# Minibinder mutations against CbiX

The target is the cobalamin biosynthesis protein CbiX from Bacillota, or possibly one domain of it.

Target sequence: MKKGLMILAHGSKVDETDQIMTKYLEAVSASVNYDQVEKAYLQMMLPSVEMAFLKFHEMNVRDLTILPFFIFNGNHIRMDIPAKLEEMTQLYPEVKIRLLENIGFDQKMADLIIERVAI

Starting minibinder: PLSPAEKRRLTRRATRAYVRAVQAARKAQKEAYEAADDDDGDEIDEFFSRLFRLLPRIFLRILRFIRNN

All structures and binding outcomes here are computed predictions, not measurements.

## 1. P56R and R64Y

The starting design is the first reference for comparison. In its second helix, P56 only grazes target E50 and K84, while R64 rests against target L91. With both mutated, the design is predicted to bind far worse. The mutant has no reliable placement on the target, and the loss cannot be assigned to either mutation separately.

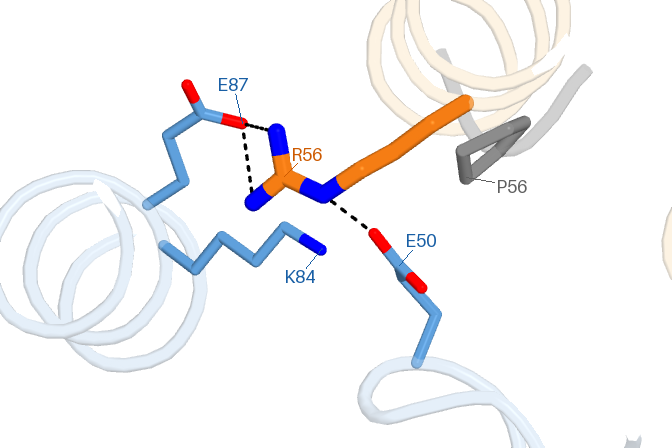
Binder mutation P56R near target E50, K84 and E87, with the old side chain in gray, the new one in orange and target residues in blue, as in all close-ups. These views use one predicted model apiece and draw its polar contacts as dashes; only those that persist from model to model count as bonds in the text.

## 2. K30I

Binder K30, in the first helix, makes no consistent contact with the target. The isoleucine mutant underperforms in silico. Its position on CbiX is uncertain, and the contacts do not explain why. Removing a positive charge may matter even without a steady partner.

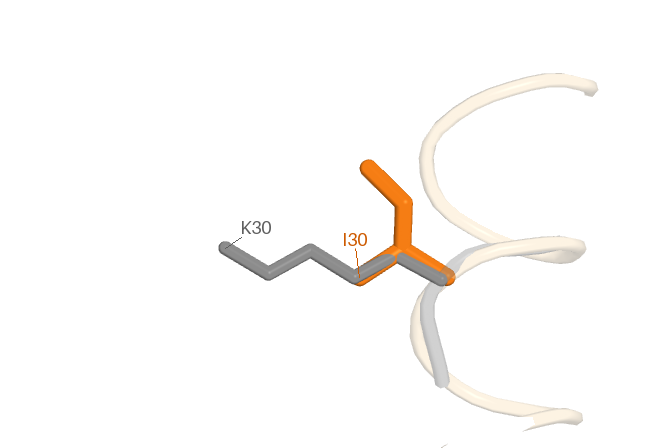
Binder mutation K30I, with the mutant laid onto the reference pose and no target residue close enough to draw.

## 3. F52Y and R67I

In the binder's second helix, F52 lies against target M44. Near the end of that helix, R67 hydrogen-bonds to the backbone of target L91 and forms a salt bridge with target E94.

Predicted binding is essentially unchanged, and neither mutation is kept. Binder Y52 still meets target M44, while I67 gives up the polar contacts and settles against target L91 and Y92. Nonpolar packing may make up for the lost bonds at this end of the interface.

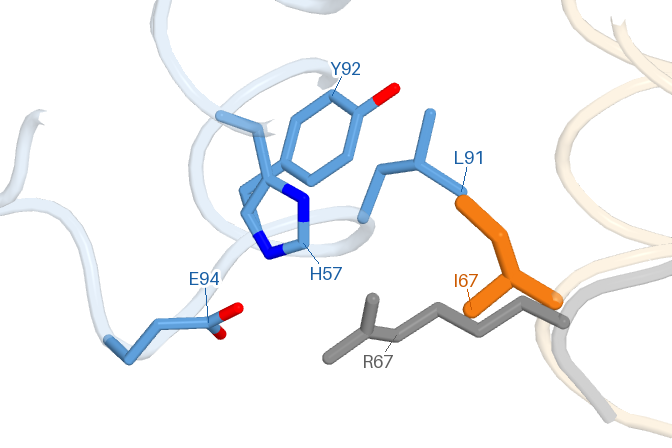
Binder mutation R67I with target H57, L91, Y92 and E94.

## 4. V22I and R26Q

Both positions are in the binder's first helix. V22 touches target L46. R26 hydrogen-bonds to the backbone of target S12 and M44, pairs with target D15, and lies along target M44 and M45.

The result is a predicted loss. The binder adopts a different pose, with I22 against target E50. Binder Q26 bonds to the backbone of target Y41 and L42 and touches target Q43, M44 and S48. Extra bulk at 22, lost charge at 26, or both could drive the shift.

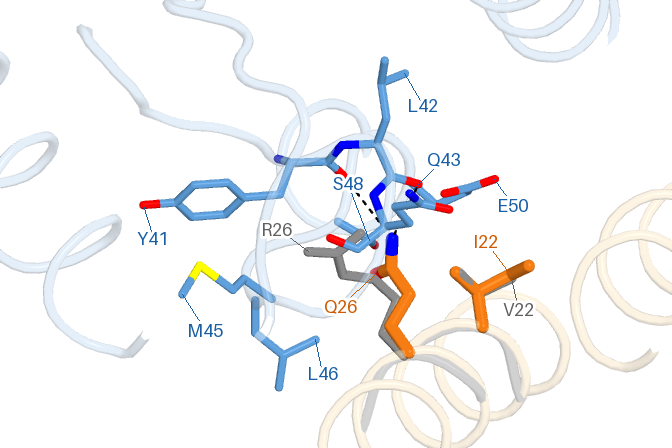
Binder mutations R26Q and V22I with target Y41, L42, Q43, M45, L46, S48 and E50, the reference binder laid onto the mutant's pose.

## 5. Y18L

Binder Y18, in the first helix, hydrogen-bonds to target S48 and sits against both S48 and M51. Leucine here brings a large predicted loss. No dependable pose emerges. Leucine is hydrophobic but has neither a flat ring nor a polar group, so the site probably needs more than nonpolar bulk.

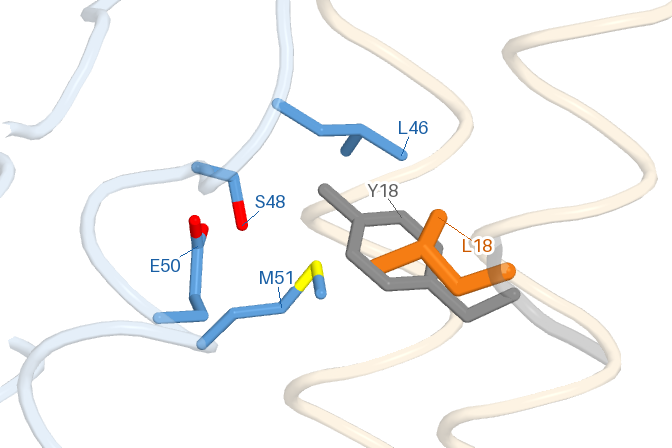
Binder mutation Y18L with target L46, S48, E50 and M51.

## 6. R26Q and Q29N

Binder R26 links target S12, D15, M44 and M45. One helical turn along, binder Q29 touches target K13. This mutant performs on a par with the reference in silico and is not retained.

Binder Q26 keeps only the backbone bond to target M44, and the shorter N29 scarcely reaches target K13. The salt bridge to target D15 therefore appears dispensable in this combination. That casts suspicion on V22I in mutant 4, although the different partner mutations prevent a firm conclusion.

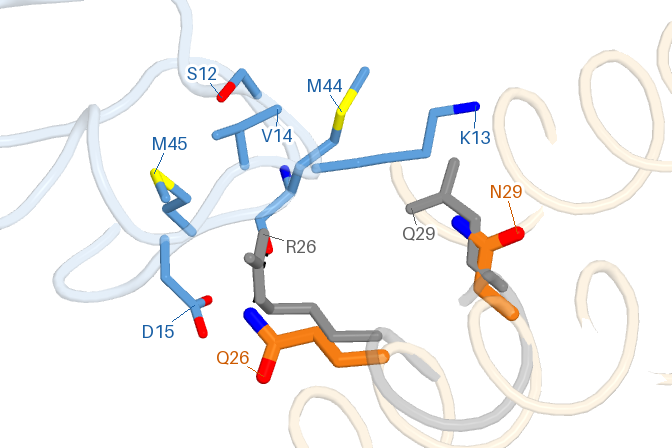
Binder mutations R26Q and Q29N with target S12, K13, V14, D15, M44 and M45.

## 7. Y18A

Alanine replaces binder Y18, whose side chain bonds to target S48 and covers target M51. The mutant underperforms by a wide margin in silico. It cannot be placed with confidence. Like leucine, alanine lacks both the ring and the hydrogen-bonding group, which suggests that at least one of them is needed.

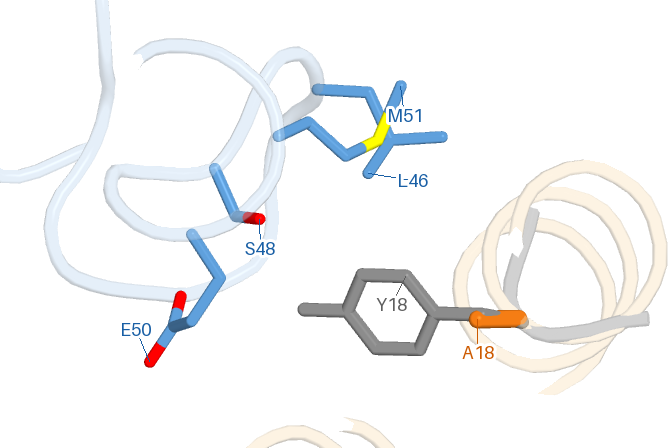
Binder mutation Y18A with target L46, S48, E50 and M51, the mutant laid onto the reference pose.

## 8. L60V

Binder L60, in the second helix, contacts target E50, E87 and M88. The valine mutant outperforms the reference in silico and takes its place, so L60V is carried forward.

Binder V60 still touches target E50 and E87, though not M88 in this model. With no new contact at this position, the reason is unclear. A shorter side chain may let the helix seat more comfortably between the target's glutamates.

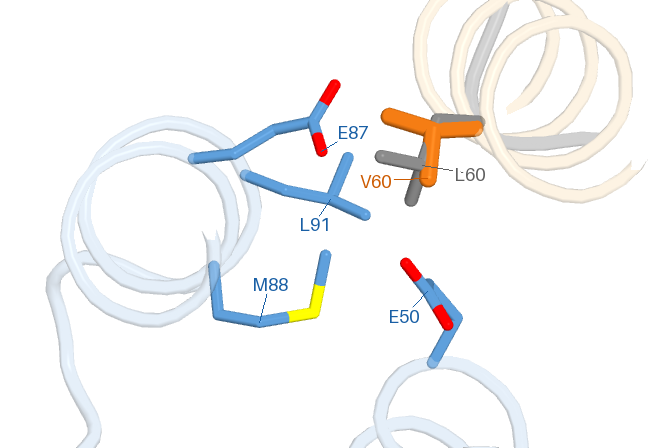
Binder mutation L60V with target E50, E87, M88 and L91.

## 9. F59V

In the new reference, binder F59 lies against target E50 and M51. With valine in its place, the design is predicted to bind much worse. The pose changes, and V59 has no lasting contact with the target. The large ring probably spans a gap that valine cannot, helping to hold the second helix in place.

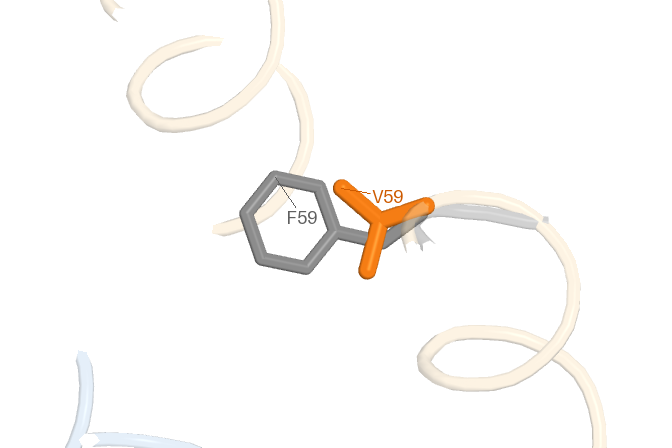
Binder mutation F59V, with the reference binder laid onto the mutant's pose and no target residue close enough to draw.

## 10. R26F and R64D

Binder R26 now bonds to the backbone of target S12, K13 and M44, pairs with target D15 and touches target M45. Binder R64 leans on target L91.

Together the mutations give a large predicted loss. The model finds no convincing arrangement. Phenylalanine cannot supply the side-chain hydrogen bonds at 26, and aspartate at 64 is short and reverses the charge, so either could be responsible.

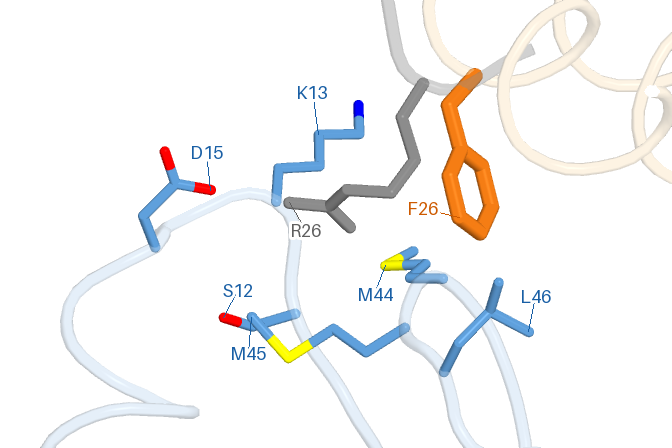
Binder mutation R26F with target S12, K13, D15, M44, M45 and L46.

## 11. L63V

Binder L63, in the second helix, makes a hydrophobic contact with target L91. The valine mutant falls far below the reference in silico. Its pose is unresolved. Leucine's length and shape probably suit this contact, and the same substitution that helps at binder position 60 does not transfer one turn along.

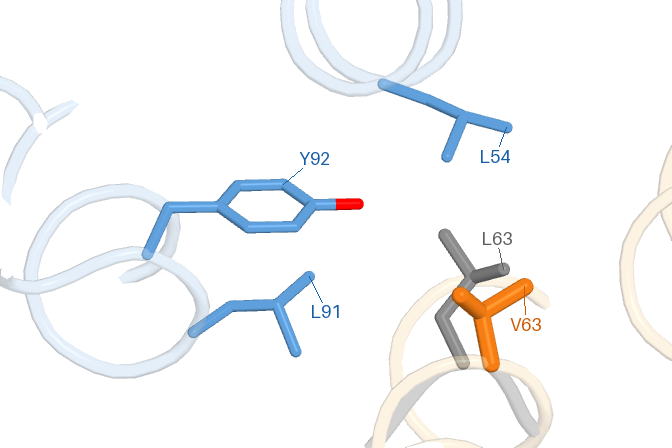
Binder mutation L63V with target L54, L91 and Y92, the mutant laid onto the reference pose.

## 12. R64E

Binder R64, which rests on target L91, is mutated on its own to glutamate. Predicted binding is far worse. No trustworthy pose remains.

Although the arginine forms no salt bridge, its charge may matter: target E87 is nearby and could repel an acidic residue. Lost packing by arginine's long side chain is another explanation, and one that could also apply to the tyrosine in mutant 1.

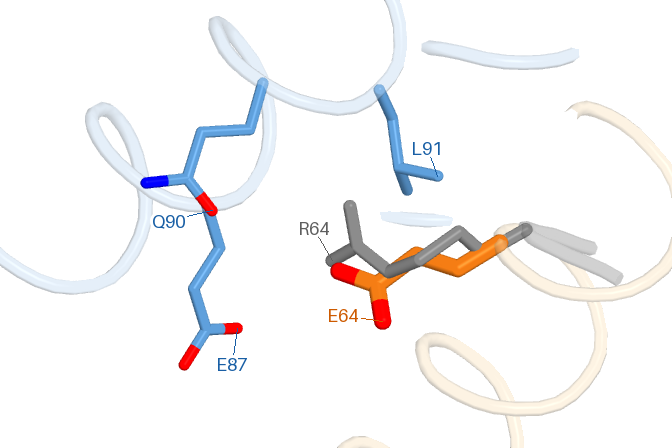
Binder mutation R64E with target E87, Q90 and L91.

## 13. F52R and L63F

Binder F52 covers target M44, and binder L63 meets target L91. The double mutant underperforms severely in silico. It has no well-defined binding position. Arginine puts a charge on a methionine contact, while phenylalanine may crowd the space that leucine fills, but their effects cannot be separated.

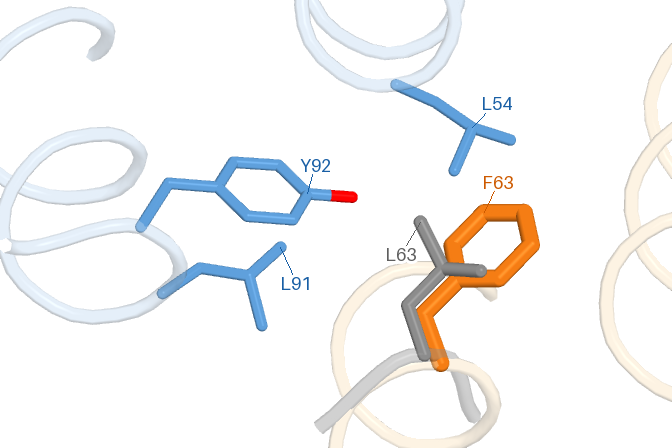
Binder mutation L63F with target L54, L91 and Y92, the mutant laid onto the reference pose.

## 14. D45E and V60A

Early in the second helix, binder D45 forms a salt bridge with target K13. Binder V60 touches target E50 and E87.

A large predicted loss follows. The mutant's placement is too uncertain to interpret. Alanine may be too small to fill position 60, or the longer glutamate may fit poorly at 45. With both changed, neither explanation is established.

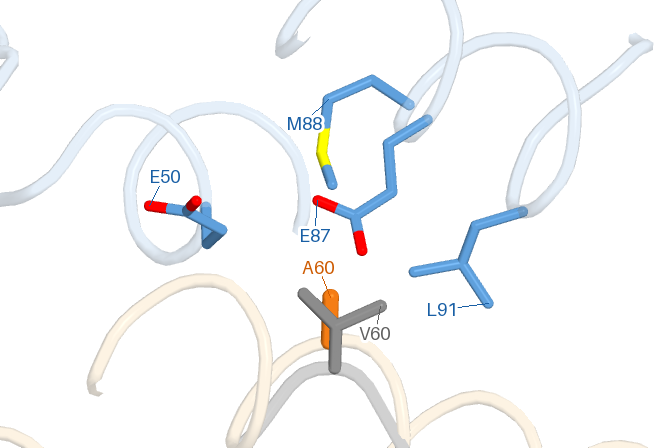
Binder mutation V60A with target E50, E87, M88 and L91, the mutant laid onto the reference pose.

## 15. Y18H

Histidine replaces binder Y18, the partner of target S48 and M51. The mutant is predicted to bind about as well as the reference, which stays unchanged.

Binder H18 keeps the hydrogen bond to target S48 and the packing against target M51. Elsewhere, binder R67 picks up target Y92, and binder D45 loses its salt bridge to target K13. Set beside leucine and alanine, histidine suggests that position 18 needs a ring capable of hydrogen bonding.

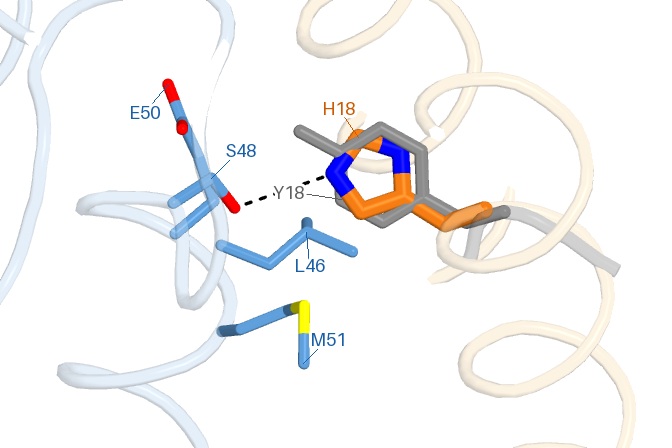
Binder mutation Y18H with target L46, S48, E50 and M51.

## 16. R26Y and F59Y

Binder R26 engages target S12, K13, D15, M44 and M45, while binder F59 sits on target E50 and M51. Changing both to tyrosine leaves the design predicted to bind far worse. No credible pose is found. A ring may fit poorly among the target loops at position 26, and the added hydroxyl at 59 cannot be judged separately.

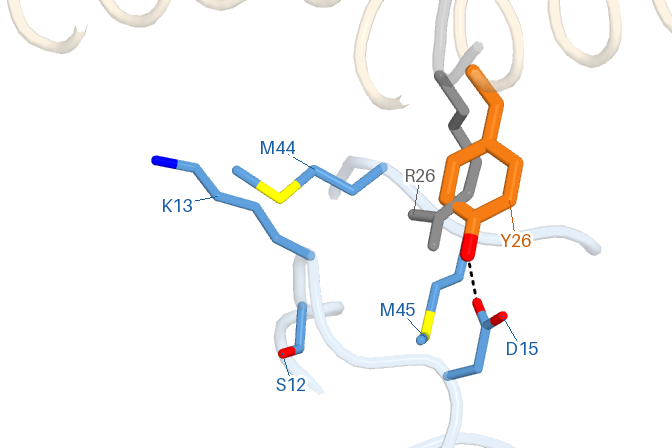
Binder mutation R26Y with target S12, K13, D15, M44 and M45.

## 17. V22L

Binder V22 makes a small hydrophobic contact with target L46. Leucine produces a steep predicted loss. The binder no longer settles reliably on the target. Together with the isoleucine in mutant 4, this suggests that there is little room for anything larger than valine.

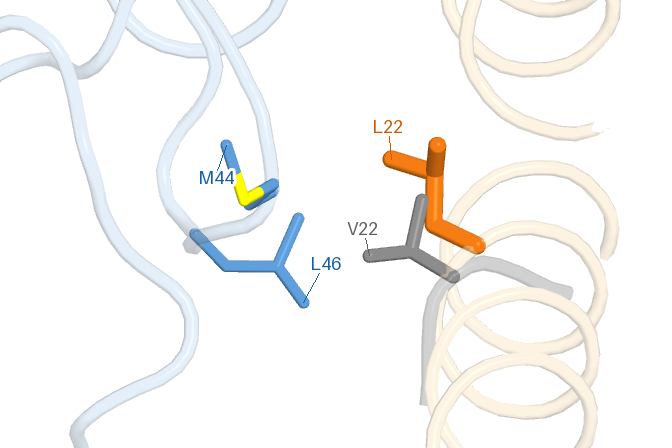
Binder mutation V22L with target M44 and L46.

## 18. R26Y

Tyrosine alone replaces binder R26, which bonds to the backbone of target S12, K13 and M44, pairs with D15 and touches M45. The mutant greatly underperforms the reference in silico.

The pose shifts: binder Y26 bonds to the backbone of target Y41 and L42 and lies against target L42, Q43, M44, L46 and S48. These new contacts evidently do not compensate. Since glutamine is tolerated in mutant 6, the rigid ring is a likelier problem than the lost charge alone. R26Y could also account for the loss in mutant 16.

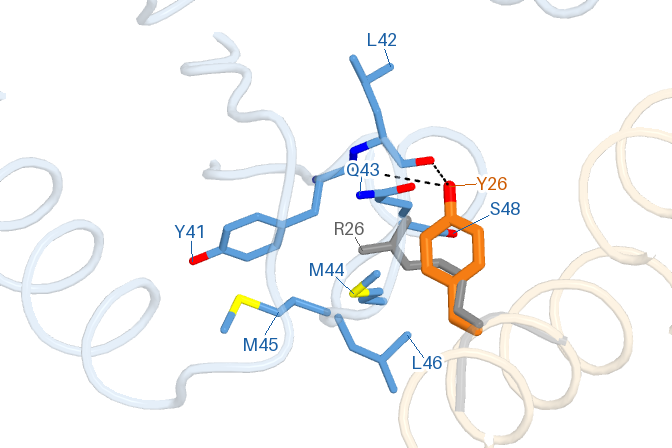
Binder mutation R26Y with target Y41, L42, Q43, M44, M45, L46 and S48, the reference binder laid onto the mutant's pose.

## 19. Q29D and P56N

Binder Q29 touches target K13, and binder P56 touches target E50. The pair of mutations yields a predicted gain, and this mutant becomes the reference.

Binder D29 and N56 keep the same partners. Elsewhere, binder R26 now packs against target K13, binder S49 hydrogen-bonds to target Q43, and binder R53 forms a salt bridge with target D80. Aspartate may complement the target lysine's charge, though no salt bridge appears between them. Removing a mid-helix proline may also let the second helix lie closer to the target. Neither mutation is tested alone, so the credit belongs to the pair.

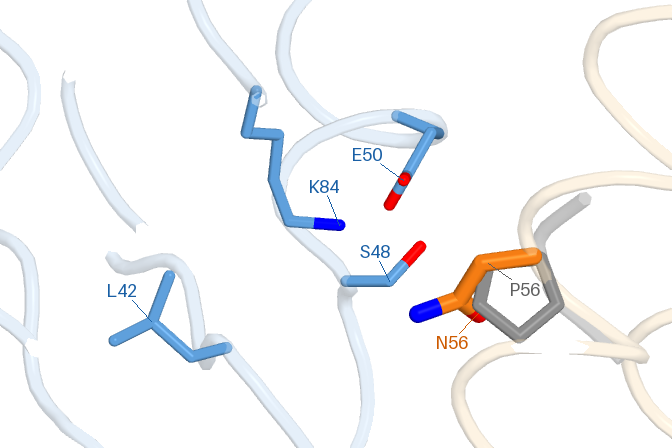
Binder mutation P56N with target L42, S48, E50 and K84.

## What CbiX wants from a binder

The best design carries Q29D, P56N and L60V. It is predicted to bind far better than the starting design, with a confidently modelled interface.

Final sequence: PLSPAEKRRLTRRATRAYVRAVQAARKADKEAYEAADDDDGDEIDEFFSRLFRLLNRIFVRILRFIRNN

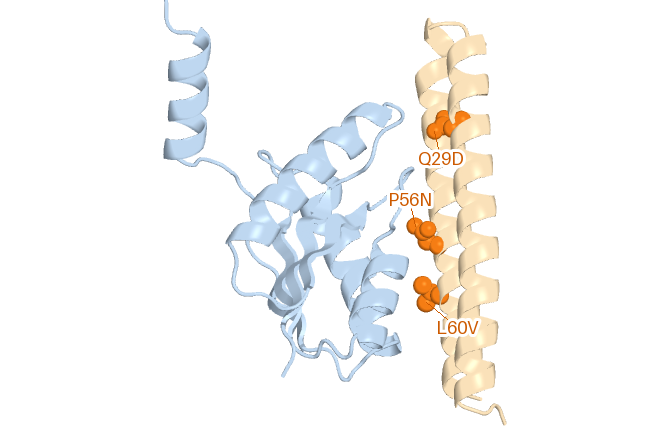
The final complex, with the target in pale blue, the binder in pale orange and side chains that differ from the start as orange spheres.

On the binder's first helix, the predictions favor a hydrogen-bonding ring, tyrosine or histidine, at position 18 against target S48 and M51. They favor a compact valine at 22 against target L46. Position 26 suits a flexible hydrogen-bond donor that can reach the target's loop backbone: arginine also pairs with target D15, and glutamine is tolerated alongside Q29N. Lysine is worth keeping at 30, where in the final model it touches target K13 and pairs with D15. Binder D29, Y33 and D45 also gather around target K13.

On the second helix, the predictions favor phenylalanine at 59 over target E50 and M51, and valine at 60, which meets target E50, E87 and M88 in the final model. Leucine at 63 and arginine at 64 cover target L91. N56 is favored together with D29. The aromatic at 52, against target M44, and the residue at 67 appear more forgiving, since they can change together to tyrosine and isoleucine.

The predictions argue against leucine or alanine at binder position 18, extra bulk at 22, tyrosine at 26, isoleucine at 30, valine at 59 or 63, and glutamate at 64. Overall, they favor closely fitted hydrophobic contacts bordered by complementary polar and charged side chains.